# Editing a nanobody against a RidA family protein

Target, a RidA family protein from Actinomycetes: MSGQIARLGDGTAVAPGDLAGQVAQALRNTGRALAGADASFEDVVRLTFYVTDWAPEKIGPFMAGIESVVEELGLPWPLPPASLIGVDYLFEPDVLVELEATAIAQ

Starting nanobody, numbered sequentially along the chain: QVQLVESGGGMVQPGGSLRLSCAASGFTGKIVLTSWVRRAPGKGPEWVSTISYDGSFISYADSVKGRFTISRDNAKNTLYLQMNSLKPEDTALYYCATLTRYEGVEDLHWGQGTQVTVSS

Predicted starting complex, target first:
């Protein structure tokens, strides 16, 4: 899966400066991409989060973003194996997180 | 491969106390952060508390500040959550989550959870 960021289909930025909001939106966008490939989060074997300027104090907003969409998206709980990678910056300056999902279809 | 095993849950009256444990094994690299997350019946997961491996960073959700204390025993790779002054709204399945680091990649792992029920 291509990386997903907090953008709407028309490119509109979502939740500038809000890591929790961006994590939530990246997950929503990932759900749409999975559905387009006739898959769901139940088919996901790994999630990889790229987070700009990662530091331990960001764990709260990061987890809150995930928590906010668990029921909305029907995320499996516990989540599939996940990696978090700290980076200096992503595609654009306002992007705080990028999410990649690896899924196995039948 | 990575195993996180939670224990210490149970039934307790409001105002009571419980101590949760989470034992970690089978991971590659080193532990960076460990967290407690809880999921109440019919609700999504809620982050509770985080501690860094060296203890230099500790944080709590507002809903548990002053009542819960996170700690760890690095020799045993075990995370603890001391829960005091428990309330019915603390009823949930409590999971530990561990962020490990190996060769510049940090991986997040979850356990199965231990049930905490607070009722009179």
């Amino acid at each position: 899966m291509s990386g997903q960021i907090a953008r709407l289909g028309d490119g509109t930025a979502v939740a500038p400066g809000d890591l929790a909001g961006q994590v939530a939106q990246a997950l929503r966008n990932t759900g749409r991409a999975l559905a387009g490939a006739d898959a769901s989060f139940e088919d996901v074997v790994r999630l990889t989060f790229y987070v700009t300027d990662w530091a331990p104090e960001k764990i709260g907003p990061f987890m809150a973003g995930i928590e906010s969409v668990v029921e909305e998206l029907g995320l499996p709980w516990p989540l599939p194996p996940a990696s978090l990678i700290g980076v200096d910056y992503l595609f654009e300056p306002d992007v705080l997180v990028e999410l990649e999902a690896t899924a196995i279809a039948q | 491969q990575v195993q996180l095993v939670e224990s210490g849950g149970g039934m307790v009256q409001p105002g009571g106390s419980l101590r949760l444990s989470c034992a970690a094994s089978g991971f590659t690299g080193k532990i960076v952060l460990t967290s407690w997350v809880r999921r109440a019946p019919g609700k999504g997961p809620e982050w509770v508390s985080t501690i860094s491996y060296d203890g230099s960073f500790i944080s709590y959700a507002d809903s548990v500040k002053g009542r819960f204390t996170i700690s760890r025993d690095n020799a045993k790779n075990t995370l603890y959550l001391q829960m005091n002054s428990l309330k019915p709204e603390d009823t949930a399945l409590y999971y530990c989550a561990t962020l490990t680091r190996y060769e510049g990649v940090e991986d997040l792992h979850w356990g199965q959870g231990t049930q905490v029920t607070v009722s009179s």

All structures and outcomes here are model-based predictions, untested by experiment.

1. Carrying Ser35 to Met, the binder was predicted to bind better than the starting design. The small CDR1 serine had only grazed target Ile59, whereas methionine reached both Ile59 and Met63 on a target helix, probably filling hydrophobic space that serine left open. Binder Glu106 also gained packing on target Leu84, and binder Trp110 traded target Leu79 for Met63. This candidate became the current lead.

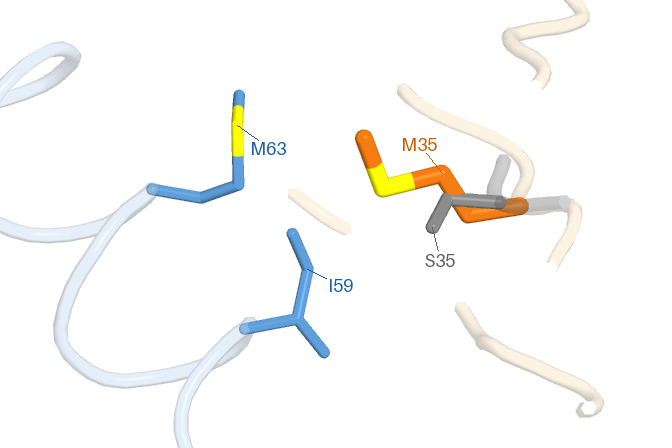
Ser35 to Met, with the old side chain gray, the new one orange, and target Ile59 and Met63 blue. Here and below, any dashes link polar atoms that lie close in one sampled model; the text goes by what most predictions agree on, which may be fewer bonds.

2. With Leu33 to Val and Leu108 to Lys, predicted binding fell far below that of the current lead. In CDR1, Leu33 had rested on target Pro56 and Ile59, while in CDR3, Leu108 had made a backbone hydrogen bond with target Ala82. No reliable pose emerged. A charge in nonpolar surroundings at 108 could have been costly, but so could shortening residue 33. Both edits were dropped.

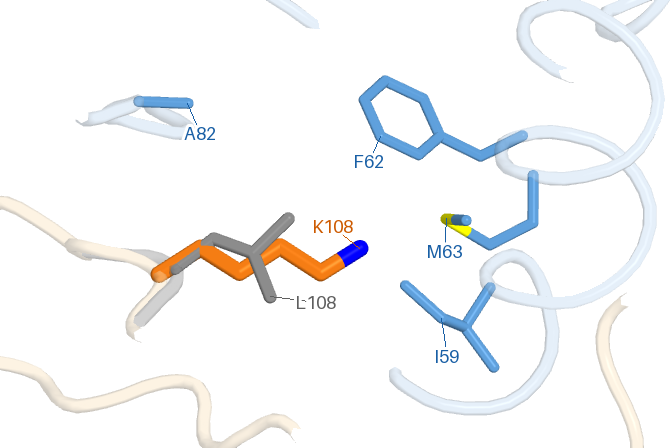
Leu108 to Lys, with target Ile59, Phe62, Met63 and Ala82.

3. After Leu33 to Ile and Phe57 to Lys, engagement with the target likely remained steady. Isoleucine preserved the packing on target Pro56 and Ile59. In CDR2, lysine replaced the ring's contact with target Glu57 by a salt bridge, while binder Glu106 lost its packing on target Leu84. The new charge pair may merely have repaid the lost packing, and the current lead stood.

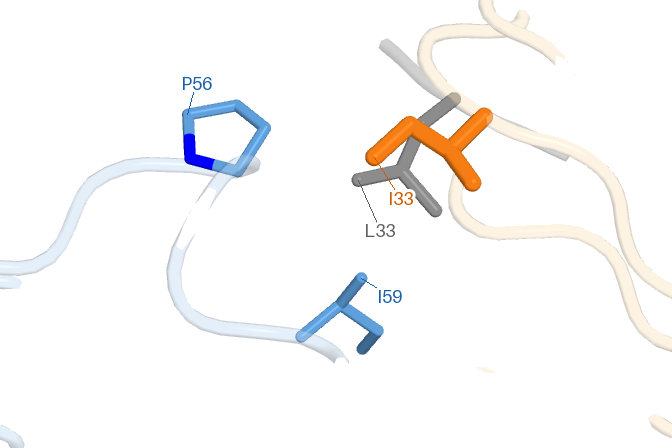
Leu33 to Ile, with target Pro56 and Ile59.

4. Our calculations indicated that Phe57 to Val with Leu99 to Gly strongly disfavored complex formation. Phe57 had lain against target Glu57, and Leu99 in CDR3 had just brushed target Trp54. The candidate could not be placed with confidence and was discarded. Both edits removed hydrophobic bulk, and glycine may also have loosened the base of CDR3.

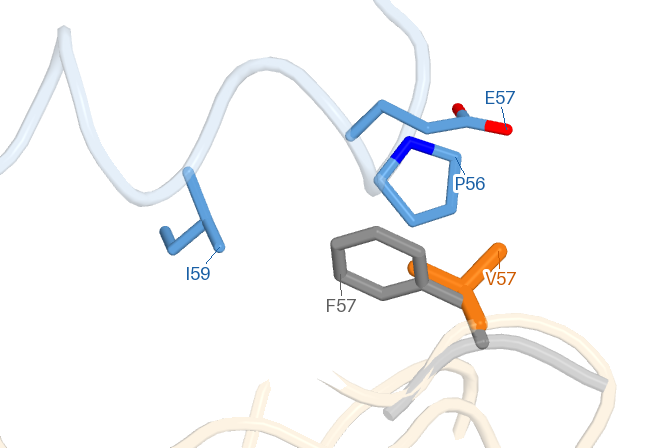
Phe57 to Val, with target Pro56, Glu57 and Ile59.

5. The Asp107 to Asn candidate showed essentially unchanged binding in the model. This CDR3 aspartate had formed a salt bridge with target Arg46 and a hydrogen bond to target Ser83. The similarly shaped but neutral asparagine kept only the hydrogen bond, suggesting that the charge added little net benefit. The current lead retained aspartate.

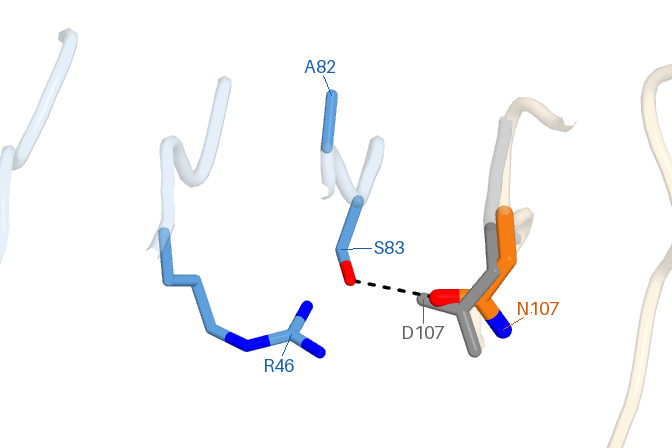
Asp107 to Asn, with target Arg46, Ala82 and Ser83.

6. Incorporating Val105 to Trp and Asp107 to Met reduced predicted affinity. At 105 in CDR3, tryptophan leaned on target Ile85 just as valine had. Methionine gave up the bonds to target Arg46 and Ser83 and only skimmed those residues and Ala82. Losing the polar contacts seemed the likelier cause, although a cost from the bulky indole could not be excluded. Neither edit was kept.

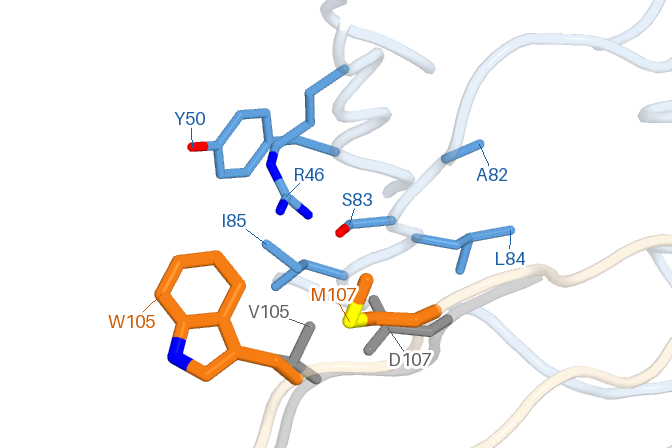
Val105 to Trp and Asp107 to Met, with target Arg46, Ala82, Ser83 and Ile85.

7. Carrying Phe57 to Trp and Val105 to Leu, the binder was expected to bind like the current lead, which stayed in place. Tryptophan covered target Pro56 as well as Glu57, and leucine took over valine's contact with target Ile85. Both sites apparently had room for a larger side chain without rewarding it.

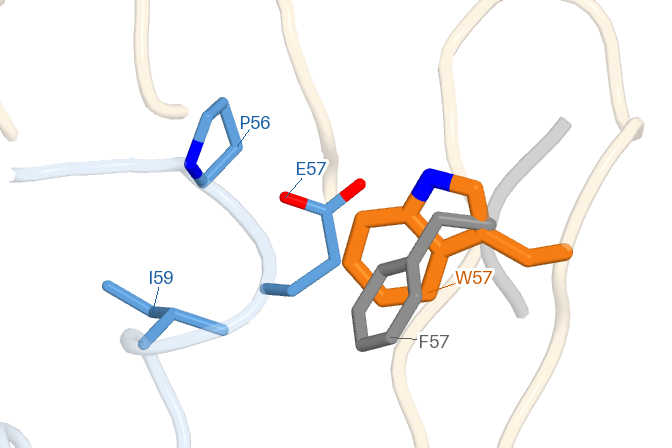
Phe57 to Trp, with target Pro56, Glu57 and Ile59.

8. With Glu106 to Leu and Asp107 to Asn, computed binding stayed put. At 106 in CDR3, leucine exchanged glutamate's hydrogen bond to target Trp54 for nonpolar contact, keeping both the packing and the backbone hydrogen bond with target Leu84. Asparagine again held target Ser83 but released Arg46. Main-chain pairing needs no particular side chain, which may explain the tolerance at 106. The edits were not adopted.

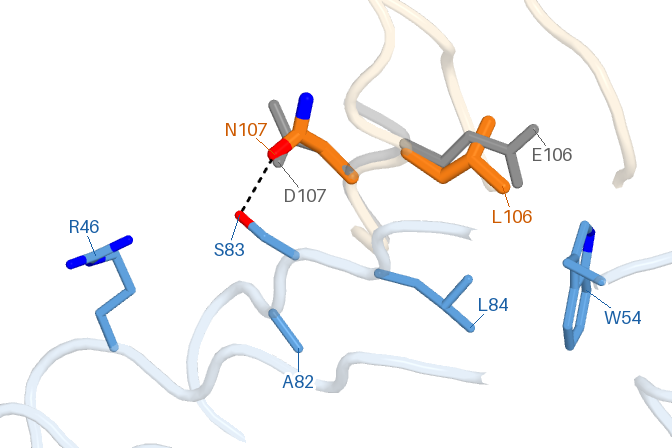
Glu106 to Leu and Asp107 to Asn, with target Arg46, Trp54, Ser83 and Leu84.

9. The candidate with Leu99 to Val and Asp107 to Lys showed reduced binding in the model. Valine lost leucine's faint contact with target Trp54. Lysine lay against target Ser83 without the former hydrogen bond or salt bridge, and binder Val105 came off target Ile85. Repulsion from target Arg46 plausibly contributed, as might the smaller residue at 99. The pair was set aside.

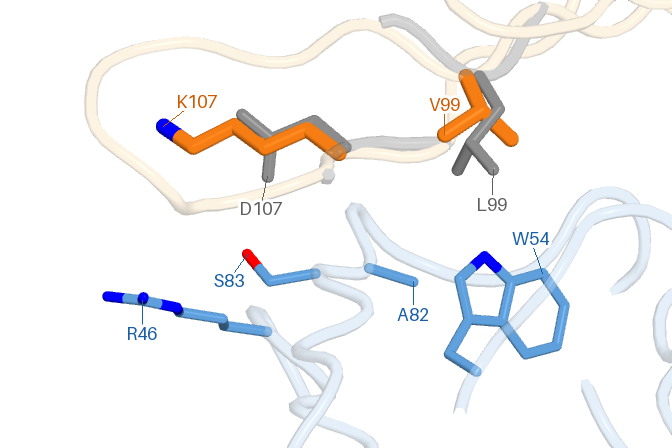
Leu99 to Val and Asp107 to Lys, with target Arg46, Trp54, Ala82 and Ser83.

10. Incorporating Val105 to Ile did not appreciably alter predicted affinity. Both branched side chains sat against target Ile85, and the extra carbon found no new partner. Valine stayed in the current lead.

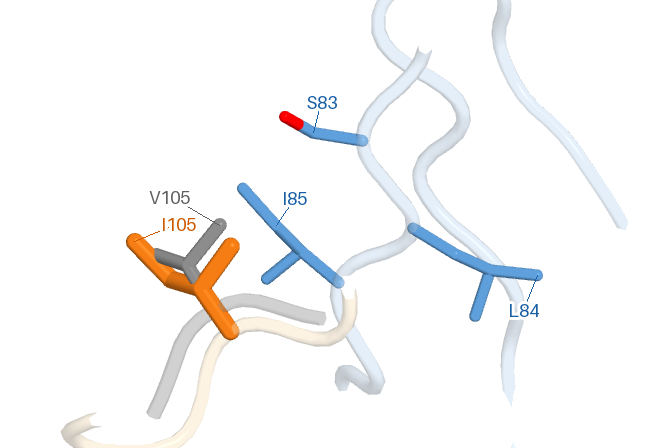
Val105 to Ile, with target Ser83, Leu84 and Ile85.

11. After Glu106 to Val and Asp107 to Ile, engagement with the target likely faded sharply. The original pair had bonded to target Trp54, Leu84, Arg46 and Ser83, but this candidate gave no trustworthy pose for comparison. Adjacent branched, nonpolar residues would remove the side-chain bonds and might disturb the backbone pairing with the target strand. Neither edit went forward.

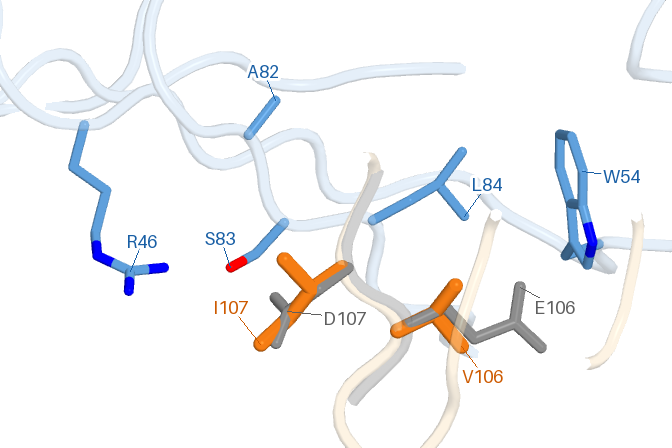
Glu106 to Val and Asp107 to Ile, with target Arg46, Trp54, Ser83 and Leu84.

12. Our calculations indicated that Leu99 to Phe with Glu106 to Gln favored complex formation. Where leucine had hardly reached target Trp54, phenylalanine settled against target Ile59 and Leu84. Glutamine lost the hydrogen bond to Trp54 but kept the backbone bond and packing with Leu84. Binder Trp47 gained contact with target Met63, while binder Leu33 left Ile59. The ring spanning helix and strand offered the simplest explanation, though neither edit was tried alone. This candidate became the current lead.

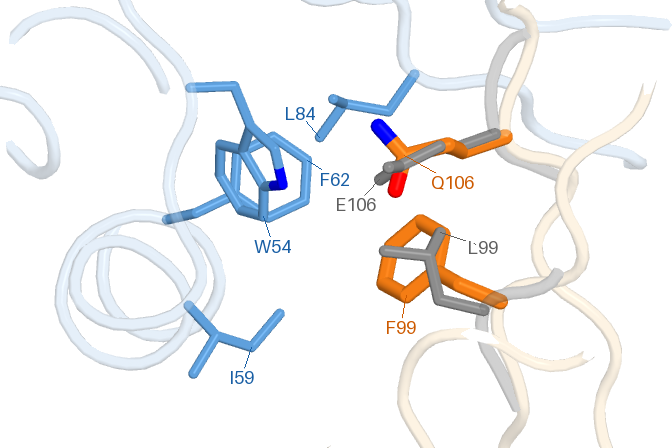
Leu99 to Phe and Glu106 to Gln, with target Trp54, Ile59, Phe62 and Leu84.

13. Carrying Asp107 to Asn and Leu108 to Tyr, the binder was predicted to bind far worse than the current lead. Asp107 had engaged target Arg46 and Ser83, and Leu108 had both packed against and backbone-bonded to target Ala82. No dependable pose was found, and the candidate was dropped. Since asparagine had been tolerated earlier, suspicion fell on tyrosine, whose ring may not have fitted the space leucine occupied.

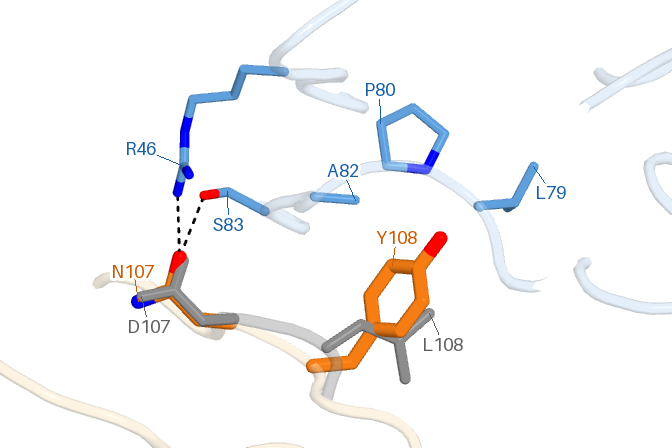
Asp107 to Asn and Leu108 to Tyr, with target Arg46, Leu79, Pro80, Ala82 and Ser83.

14. With Leu33 to Phe and Phe57 to Tyr, computed binding went down. Phe33 added target Ile59 to the existing Pro56 contact, and Tyr57 stayed on target Pro56 and Glu57. Binder Gln106 gained a hydrogen bond to target Trp54, but binder Met35 and Phe99 both lost Ile59. The ring at 33 may have displaced better-placed neighbors, although tyrosine's part was unresolved. The current lead held.

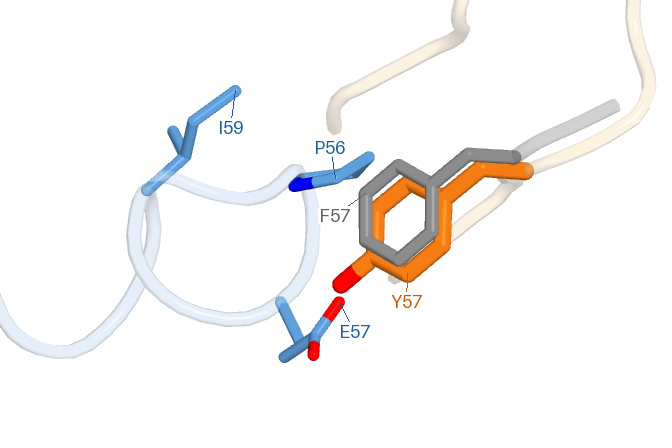
Phe57 to Tyr, with target Pro56, Glu57 and Ile59.

15. With Asp107 to Asn alone, now alongside binder Phe99 and Gln106, engagement likely remained steady. The hydrogen bond to target Ser83 survived and the salt bridge to target Arg46 disappeared, so the charge looked dispensable in this background too. The edit was not retained.

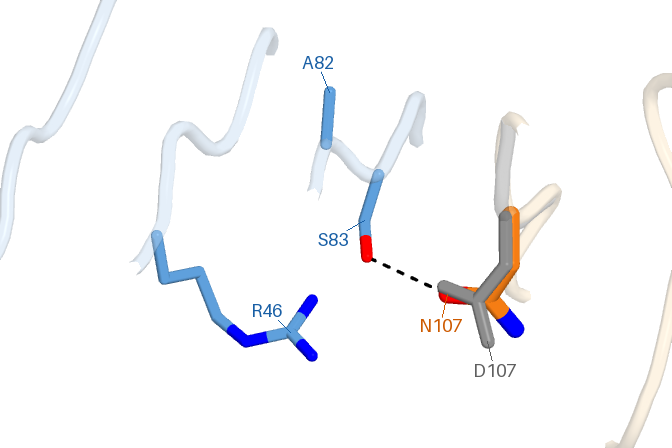
Asp107 to Asn, with target Arg46, Ala82 and Ser83.

16. Our calculations indicated that Val105 to Ile, made on the current lead, was roughly neutral toward complex formation. Target Ile85 was still the only partner for either side chain, and valine remained.

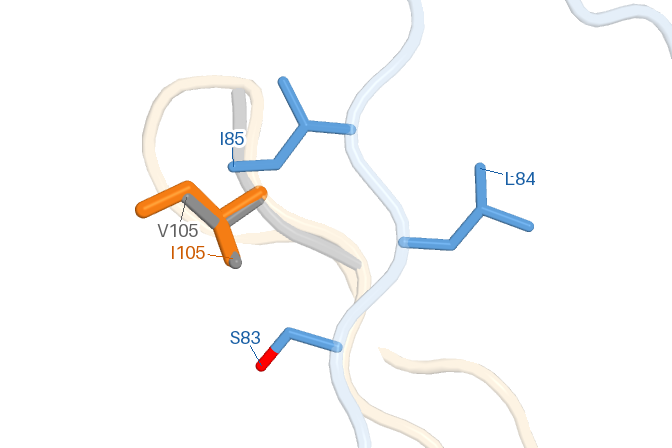
Val105 to Ile, with target Ser83, Leu84 and Ile85.

17. The candidate with Gly29 to His and Gln106 to Arg showed improved binding in the model. Residue 29 in CDR1 made no lasting target contact before or after. Arginine preserved the backbone bond and packing with target Leu84 and also lay against target Trp54, while binder Leu33 left target Pro56 and binder Phe99 left target Ile59. Leucine at 106 had also reached Trp54 without a gain, so any benefit may have come from setting a cation beside the aromatic ring. An indirect effect of histidine remained possible. Both edits entered the current lead.

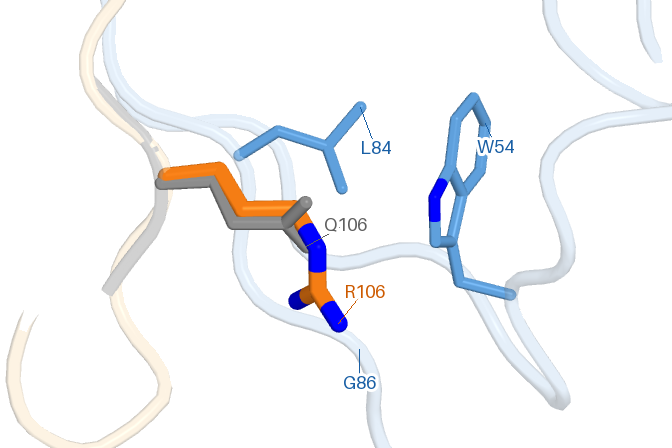
Gln106 to Arg, with target Trp54, Leu84 and Gly86.

18. Incorporating Glu103 to Arg and Asp107 to Asn left predicted affinity about the same. Residue 103 in CDR3 had no stable target partner with either charge, which probably explained why the reversal was tolerated. Asparagine once more kept target Ser83 and lost Arg46. Neither edit was carried forward.

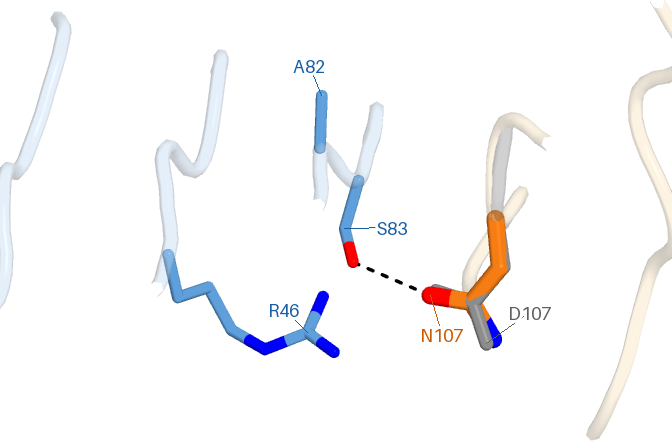
Asp107 to Asn, with target Arg46, Ala82 and Ser83.

The best design overall was candidate 17, which differed from the start by Gly29 to His, Ser35 to Met, Leu99 to Phe and Glu106 to Arg. It was predicted to bind far better than the starting nanobody, with moderate confidence in the modelled interface.

Final sequence: QVQLVESGGGMVQPGGSLRLSCAASGFTHKIVLTMWVRRAPGKGPEWVSTISYDGSFISYADSVKGRFTISRDNAKNTLYLQMNSLKPEDTALYYCATFTRYEGVRDLHWGQGTQVTVSS

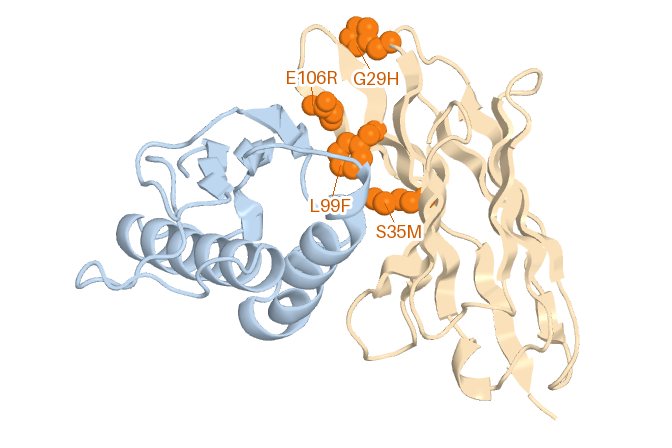
The final complex, with the target pale blue, the binder pale orange and side chains that differ from the start as orange spheres.

Taken together, the predictions favored a binder that covered the target's hydrophobic helical surface and paired CDR3 with its strand. Methionine suited binder position 35, against target Ile59 and Met63, and was the only gain traced to a single edit. Phenylalanine at 99, on target Leu84, and arginine at 106, on target Trp54 and Leu84, were each favored as part of a pair. The unedited framework supplied much of the remaining interface: binder Arg39, Pro45, Tyr95 and Trp110 gathered around target Trp77, while binder Trp47 lay along the helix.

Along the strand, the predictions favored backbone hydrogen bonds from binder 106 and 108 to target Leu84 and Ala82, with leucine at 108 and a short hydrogen-bonding residue, aspartate or asparagine, at 107 facing target Ser83. Valine, isoleucine or leucine served at binder 105, and phenylalanine, tryptophan or lysine at 57. The changes to avoid were all seen in paired edits, so individual blame remained uncertain: lysine or tyrosine at binder 108, a nonpolar or positive side chain at 107, smaller residues at 99, and possibly valine at 57 or a bulky ring at 33.